How can a small helical protein grip a surface made mostly of loops? On this DUF3347 domain-containing protein from Solitalea, the site mixes flexible, nonpolar methionines with charged side chains and exposed backbone. A binder must cover the greasy parts without depriving polar groups of their partners. All structures and binding effects described here are computed, not measured.

Target sequence: MKIKFYIATALVAGVLAACNGQSKKAEAHDHSSHEGHDHEAEAAQTSTANPVLNNEALNNVYAHYIHLKNNLVASNEAEAKTAAQAVKTALDALKDPEATKAAETSASAADLKTLRASFDALTKQVERLIKKTGVKSGEIYVEFCPMANNDKGGYWLSNNKEIQNPYYGDQMMKCGSVKETLKQ

Starting binder, a 72-residue minibinder: DDFEDFEFEDPELREYQRRHYTRRFKRKMRRAKKNVKNPKLQKQMYKYVMKMVLEKYKNGDDDDDEVFEQFQ

Backbone model:
């Protein structure tokens, strides 16, 4: 059912994951064994420059969101919890009730498992705000792992096409594909 | 660490497994399993893959590479 759509979409993402050509070269384990887990993706000025959104408060939200995502990838519970609180603080400035609600759920999570369970809903709110506001420059990749959340699937946003899974971290780092690219 | 003997409750999945668990399919599963560190997750992945490839097959698409790309 949803599989028919997503299999065809995964073909498209598979073509974009053919850009995973970078990662097929033995990077299969790079992200799991490298020590850059806290800052590697932040410093990954990645394909070009960091994306810029048409709203300064949302730029701040997105920066904190990416920091949260990266710490989920690295399974760094303490840093992920701190980042989730920063995302909430940044989102409060936008006065968007739906985003605030999702951010509060993440910010109040007691552990990594609960935080990961909240992350898809938070991602959807950040993505919605980005689409509403527009990307001024650069690109944001919408990525998806179909097995996350007990096979209900889970999305995340990334500055990189490379799949680094925030729902599973090391346990299934390569699960996912690029589903959409947000750009000007 | 071979799922060939996995017993699905769903008869369609059982029949599909019986007919389509080829040497090529086994290689793809072995490759995908390298990216999954936990036996419970490996089993979850196998169930997911089988559901997806069966659904594609029922719609006239017997190319399973698309499904396996999610785990490369």
């Amino acid at each position: 059912m949803k599989i028919k759509f997503y299999i065809a979409t995964a073909l498209v993402a598979g073509v974009l994951a053919a850009c995973n050509g970078q990662s097929k070269k033995a990077e299969a384990h790079d992200h799991s064994s490298h020590e850059g887990h806290d800052h590697e993706a932040e410093a990954a000025q990645t394909s070009t420059a960091n994306p810029v959104l048409n709203n300064e408060a949302l730029n701040n939200v997105y920066a904190h969101y990416i920091h949260l995502k990266n710490n989920l990838v690295a399974s760094n519970e303490a840093e992920a919890k701190t980042a989730a609180q920063a995302v909430k603080t940044a989102l409060d400035a936008l006065k968007d009730p739906e985003a605030t609600k999702a951010a509060e759920t993440s910010a109040s999570a007691a552990d990594l498992k609960t935080l990961r369970a909240s992350f898809d809903a938070l991602t959807k709110q950040v993505e919605r705000l980005i689409k509403k506001t527009g990307v001024k420059s650069g690109e944001i990749y919408v990525e998806f792992c179909p097995m996350a959340n007990n096979d209900k699937g889970g999305y995340w946003l990334s500055n990189n096409k490379e799949i680094q899974n925030p729902y599973y971290g090391d346990q299934m780092m390569k699960c996912g594909s690029v589903k959409e690219t947000l750009k000007q | 660490d071979d799922f060939e003997d996995f017993e699905f409750e769903d008869p369609e999945l059982r029949e599909y497994q019986r007919r389509h668990y080829t040497r090529r399919f086994k290689r793809k599963m072995r490759r995908a399993k390298k990216n999954v560190k936990n036996p419970k997750l490996q089993k979850q992945m196998y169930k997911y893959v089988m559901k997806m490839v069966l659904e594609k097959y029922k719609n006239g698409d017997d190319d399973d590479d698309e499904v396996f790309e999610q785990f490369q």

Initially, binder residues Asn35, Val36, Lys37 and Leu41 lie against the target's stretch from Tyr168 to Lys174. Gln44, Met45, Tyr48 and Phe71 surround target Met147, and Gln70 hydrogen-bonds to target Gly176 and Ser177. Further off, Glu55 and Val67 meet target Lys4 and Ile7. Each step modifies the best design so far.

## Step 1: K37L

The binder's Lys37, in a loop, rests against target Gln171 and shares a backbone hydrogen bond with it. If K37L is applied, predicted binding stays about flat, and the change is not kept. Leucine retains both interactions and also touches target Asp170. A bond between backbones needs no particular side chain, which probably explains the tolerance.

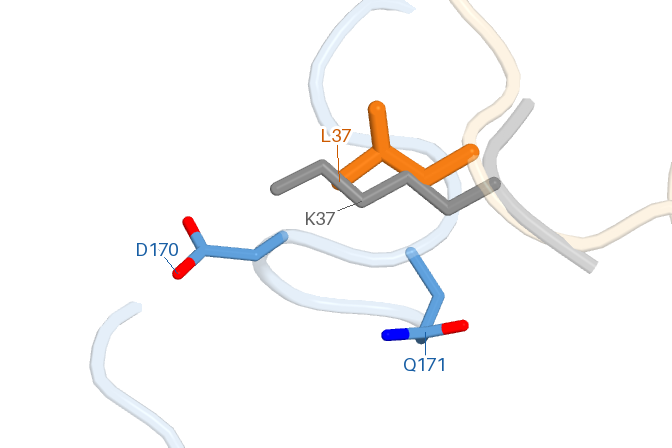
K37L beside target Asp170 and Gln171, with the old side chain gray, the new one orange and target residues blue. Here and below, any dashes link polar atoms that lie close in one sampled model; the text goes by what most predictions agree on, which may be fewer bonds.

## Step 2: K56R

Lys56, in the binder's third helix, has no steady target contact. K56R makes a roughly equivalent binder in the prediction and is set aside. The pose shifts, but arginine preserves the charge and finds no partner either.

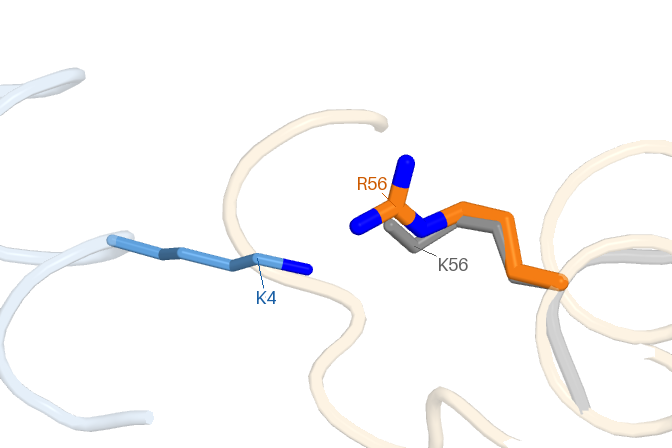
K56R near target Lys4, with the old binder overlaid on the new pose.

## Step 3: F25E and M45F

Binder Phe25, in the second helix, makes no lasting contact, while Met45, in the third, lies against target Met147. The computation places F25E with M45F above the starting design, and both are carried forward. The binder repositions, with Phe45 on Met147 and Glu25 still unengaged. Aromatic rings pair well with methionine sulfur, so Phe45 is a plausible cause, but neither change is tested alone.

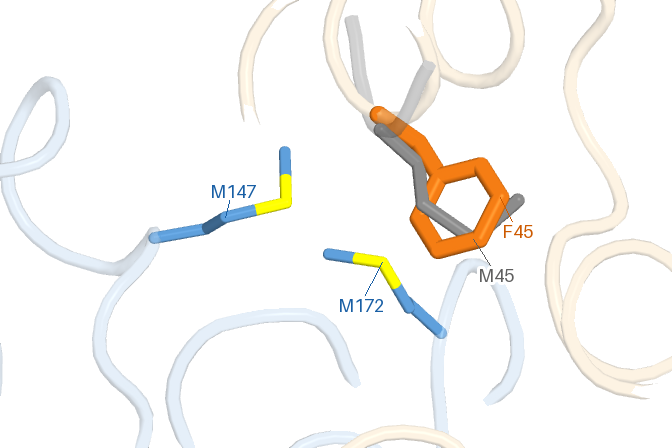
M45F with target Met147 and Met172, the old binder overlaid on the new pose.

## Step 4: Q44V and E69I

Binder Gln44, in the third helix, grazes target Met147, and Glu69, in the fourth, grazes target Gly176. Together, Q44V and E69I appear to compromise predicted binding severely and are dropped. The variant has no reliable placement on the target. Both new side chains branch close to the backbone and may suit these helices poorly, although their effects cannot be separated.

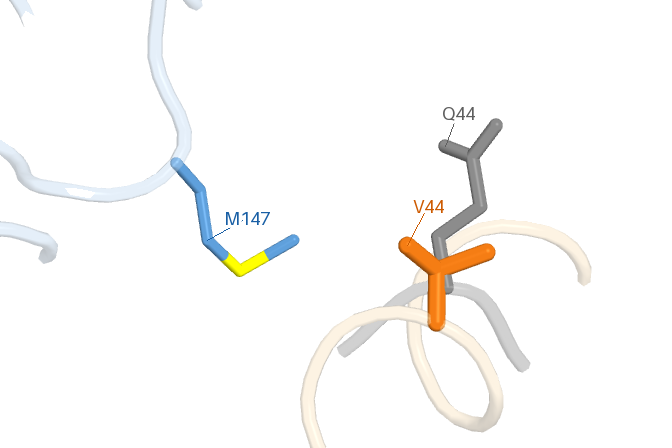
Q44V near target Met147, with the variant overlaid on the earlier pose.

## Step 5: Q44S

Here the binder's Gln44, at the edge of target Met147, changes alone. With Q44S, the binder is expected to bind much less strongly, so glutamine stays. Serine still brushes Met147, but the pose moves. Binder Asn38 gains contact with target Gln171, while Leu41 loses Gln171 and Met172, and Phe71 also loses Met172. A longer side chain at position 44 may help keep these neighbors seated.

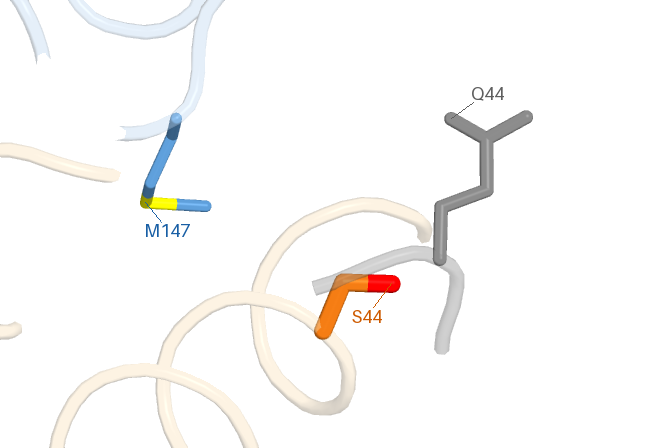
Q44S beside target Met147.

## Step 6: K37R and D63K

Binder Lys37 holds target Gln171, whereas Asp63, in another loop, has no steady partner. K37R with D63K yields a looser predicted binder, and neither is retained. Arginine keeps the Gln171 interactions and Lys63 stays free. As the pose shifts, binder Asn38 reaches Gln171 and Leu41 leaves target Met172. That lost nonpolar contact may account for the decline, but either change could be responsible.

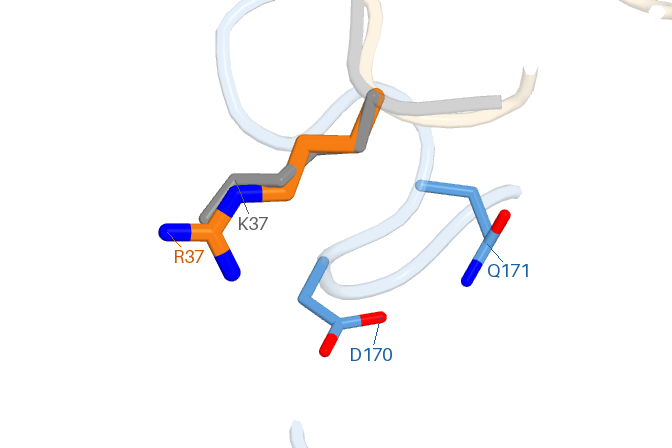
K37R beside target Asp170 and Gln171.

## Step 7: L41Q

Leu41, in the binder's third helix, nestles against target Tyr168, Gln171 and Met172. If L41Q is applied, predicted binding falls steeply, and leucine is kept. No dependable pose emerges. Glutamine is similar in size but polar, and its amide is probably costly to bury between an aromatic ring and a methionine.

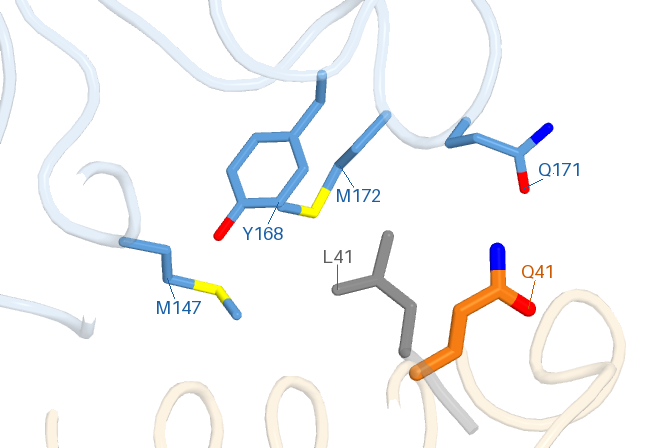
L41Q among target Met147, Tyr168, Gln171 and Met172, with the variant overlaid on the earlier pose.

## Step 8: N35Q

Asn35, in the binder's second helix, leans on target Lys174. Relative to the best design so far, N35Q makes a poorer binder in the model and is discarded. Glutamine still touches Lys174, though the pose shifts. Its extra methylene may fit less comfortably, but the contacts do not establish a cause.

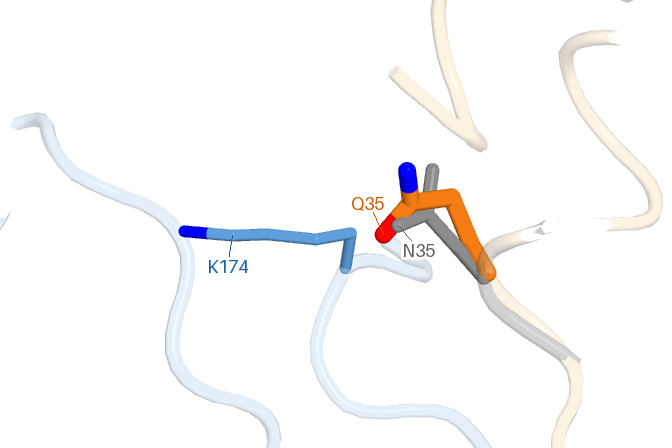
N35Q beside target Lys174, with the old binder overlaid on the new pose.

## Step 9: V36M and F45Y

The binder's loop residue Val36 touches target Met172, and Phe45 covers target Met147. The prediction puts V36M with F45Y far below the best design so far, and both are abandoned. Each new residue keeps its partner in a shifted pose, and binder Phe71 even adds target Pro146. Crowding by the longer methionine or burial of the tyrosine hydroxyl could be at fault; the contacts alone do not say.

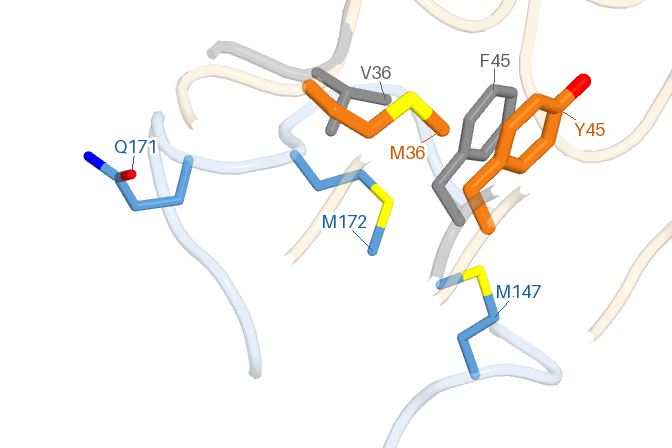
V36M and F45Y with target Met147, Gln171 and Met172.

## Step 10: Q72L

Gln72, the binder's C-terminal residue, only skims target Lys174. Q72L appears to boost computed binding and joins F25E and M45F in the best design so far. The pose adjusts, yet leucine also makes only glancing contact. It may suit the hydrocarbon stem of Lys174, but no new interaction explains the gain.

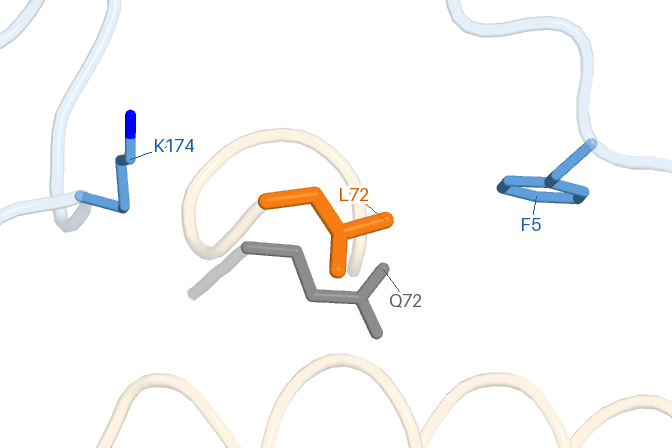
Q72L near target Phe5 and Lys174.

## Step 11: M52K

Binder Met52, in the third helix, does not engage the target consistently. With M52K, the binder is predicted to bind about as strongly, and the change is left behind. Lysine is also unengaged despite a shift in pose, so the added charge probably sits outside the interface.

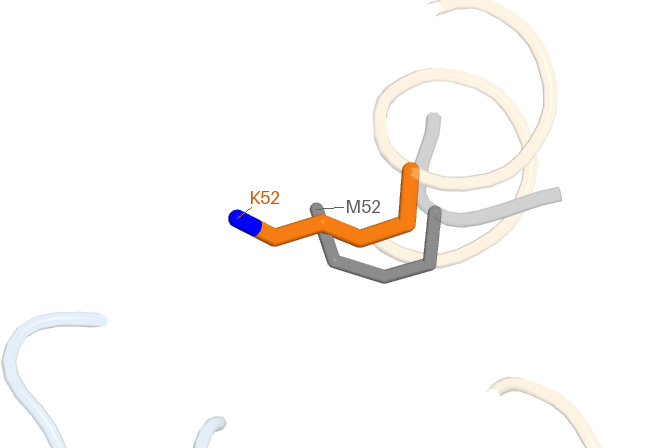
M52K, with no target residue close enough to draw.

## Step 12: Q44V and F71M

Binder Gln44 borders target Met147, while Phe71, in the fourth helix, contacts target Met147, Met172 and Cys175. Q44V with F71M yields a far looser binder by prediction and is not adopted. The model finds no convincing pose. Methionine lacks the flat ring that bridges those sulfur-containing residues, but Q44V also featured in the collapse at step 4 and could suffice on its own.

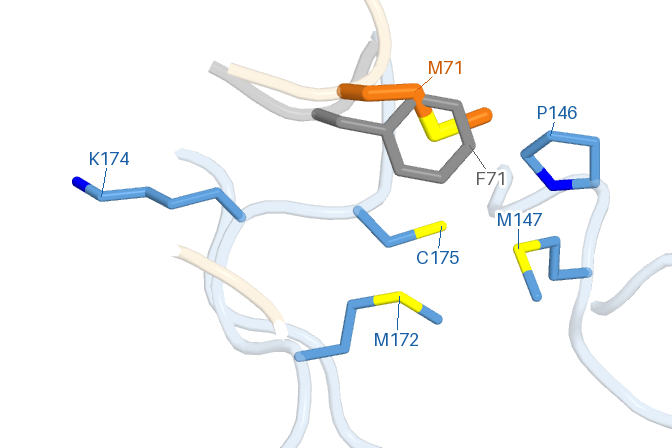
F71M amid target Pro146, Met147, Met172, Lys174 and Cys175, with the variant overlaid on the earlier pose.

## Step 13: Q44R and F71K

The same binder residues change again: Gln44 beside target Met147, and Phe71 on the sulfur-rich patch. If Q44R and F71K are applied, expected binding drops sharply, so both originals remain. The placement is again uncertain. Lysine would bring a charge into a nonpolar patch, a likely penalty, though arginine's share is not isolated.

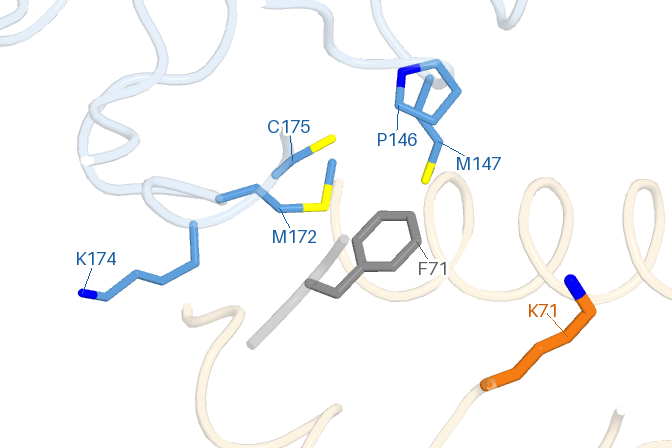
F71K amid target Pro146, Met147, Met172, Lys174 and Cys175, with the variant overlaid on the earlier pose.

## Step 14: V53L

Val53, in the binder's third helix, forms no persistent target contact. V53L makes an essentially equivalent binder in the model and is not taken up. The pose moves, but the larger side chain still has no target surface to cover.

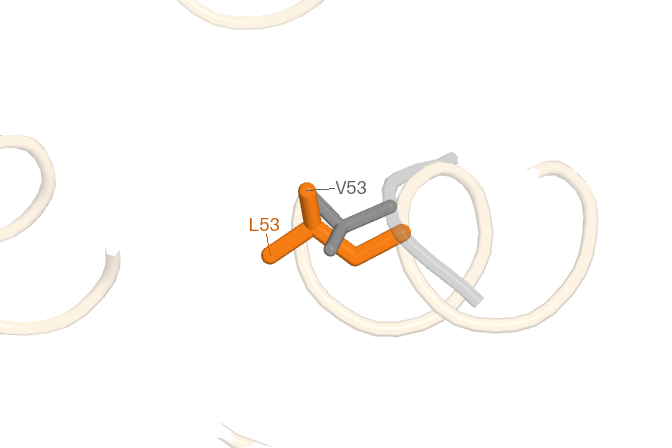
V53L, with no target residue close enough to draw.

## Step 15: Y21I and Q44R

The binder's loop residue Tyr21 has no regular target partner, and Gln44 lightly touches target Met147. The computation ranks Y21I with Q44R below the best design so far, and the pair is dropped. Ile21 stays unengaged. Yet in the shifted pose, Arg44 lies along Met147, forms a salt bridge with target Asp151 and hydrogen-bonds to target Tyr168. Losing Tyr21 may disturb the binder itself, or the new bonds may not repay the cost of shedding water.

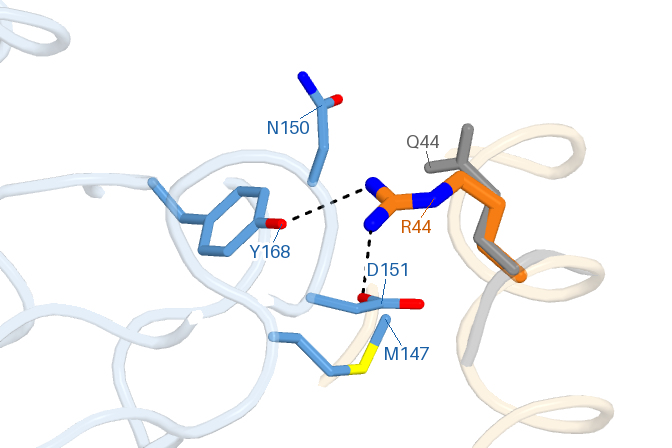
Q44R with target Met147, Asn150, Asp151 and Tyr168.

## Step 16: E55K

Binder Glu55, in the third helix, formed a salt bridge with target Lys4 at the start but no longer has a steady contact. E55K appears neutral for predicted binding and is not kept. Lysine finds no partner in the shifted pose. Tolerance of a charge reversal suggests that the early salt bridge is dispensable.

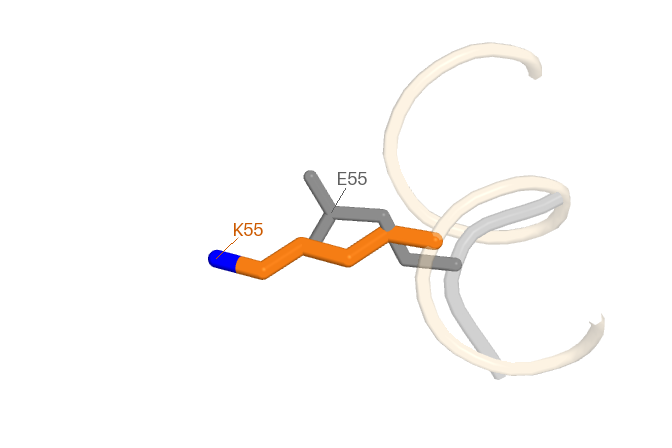
E55K, with no target residue close enough to draw.

## Step 17: R27M

Arg27, in the binder's second helix, lacks a stable target contact. With R27M, the binder is expected to hold the target about as strongly, and arginine stays. The pose shifts without methionine gaining a partner, consistent with a position outside the interface.

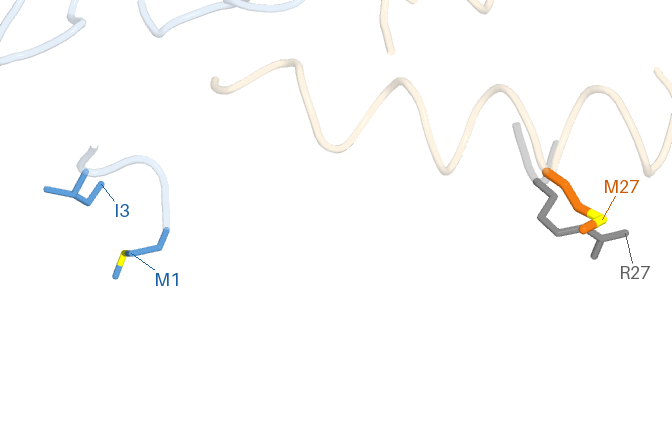
R27M near target Met1 and Ile3.

## Step 18: Q44R and E69S

Binder Gln44 still grazes target Met147, while Glu69 now has no steady contact. Q44R with E69S yields a predicted binder about equal to the best design so far and is not carried forward. The pose shifts, and Ser69 brushes target Gly176. Arg44 repeats its contacts with target Met147, Asp151 and Tyr168 and adds a hydrogen bond to the Met147 backbone. Arginine can therefore be accommodated, which casts suspicion on its companions in steps 13 and 15, but its extra bonds bring no net gain here.

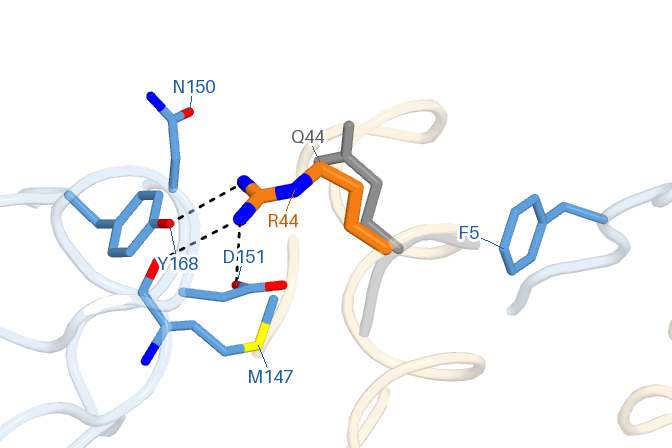
Q44R with target Phe5, Met147, Asn150, Asp151 and Tyr168, the old binder overlaid on the new pose.

## The resulting design

The best design overall comes from step 10 and carries F25E, M45F and Q72L. It is predicted to bind better than the start, with a confidently modelled interface.

Final sequence: DDFEDFEFEDPELREYQRRHYTRREKRKMRRAKKNVKNPKLQKQFYKYVMKMVLEKYKNGDDDDDEVFEQFL

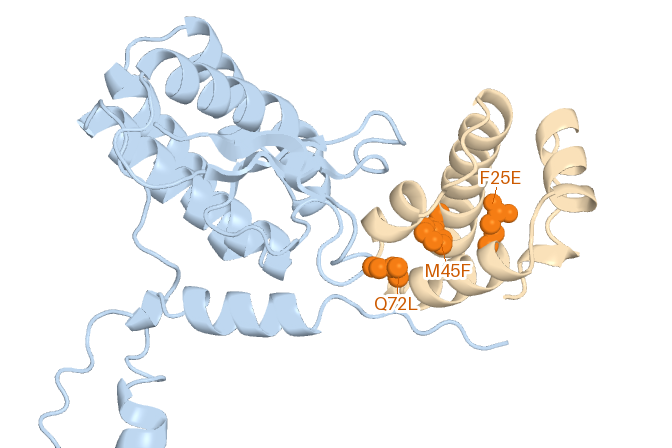
The final complex, with the target pale blue, the binder pale orange and the changed side chains as orange spheres.

## What this target wants

The predictions favor nonpolar cover for the target's methionines. Binder Phe45, Tyr48 and Phe71 surround target Met147, with Phe71 also reaching Met172 and Cys175. Leu41 and the compact Val36 complete the cover of Met172. Support for leucine at 41 is direct, whereas the preferences at 36, 45 and 71 rest on paired changes.

At the rim, backbone hydrogen bonds join binder Lys37 to target Gln171 and binder Gln70 to target Gly176, and position 37 accepts leucine as well as lysine. Near target Lys174, the models prefer asparagine to glutamine at 35 and leucine to glutamine at 72. Position 44 appears to need a long polar side chain, either glutamine or, in a suitable context, arginine.

The predictions argue against polar or charged replacements at 41 and 71, against serine and probably valine at 44, and against enlarging 36 and 45 together. The single changes tried at 27, 52, 53, 55 and 56, all without steady target contact, make little computed difference.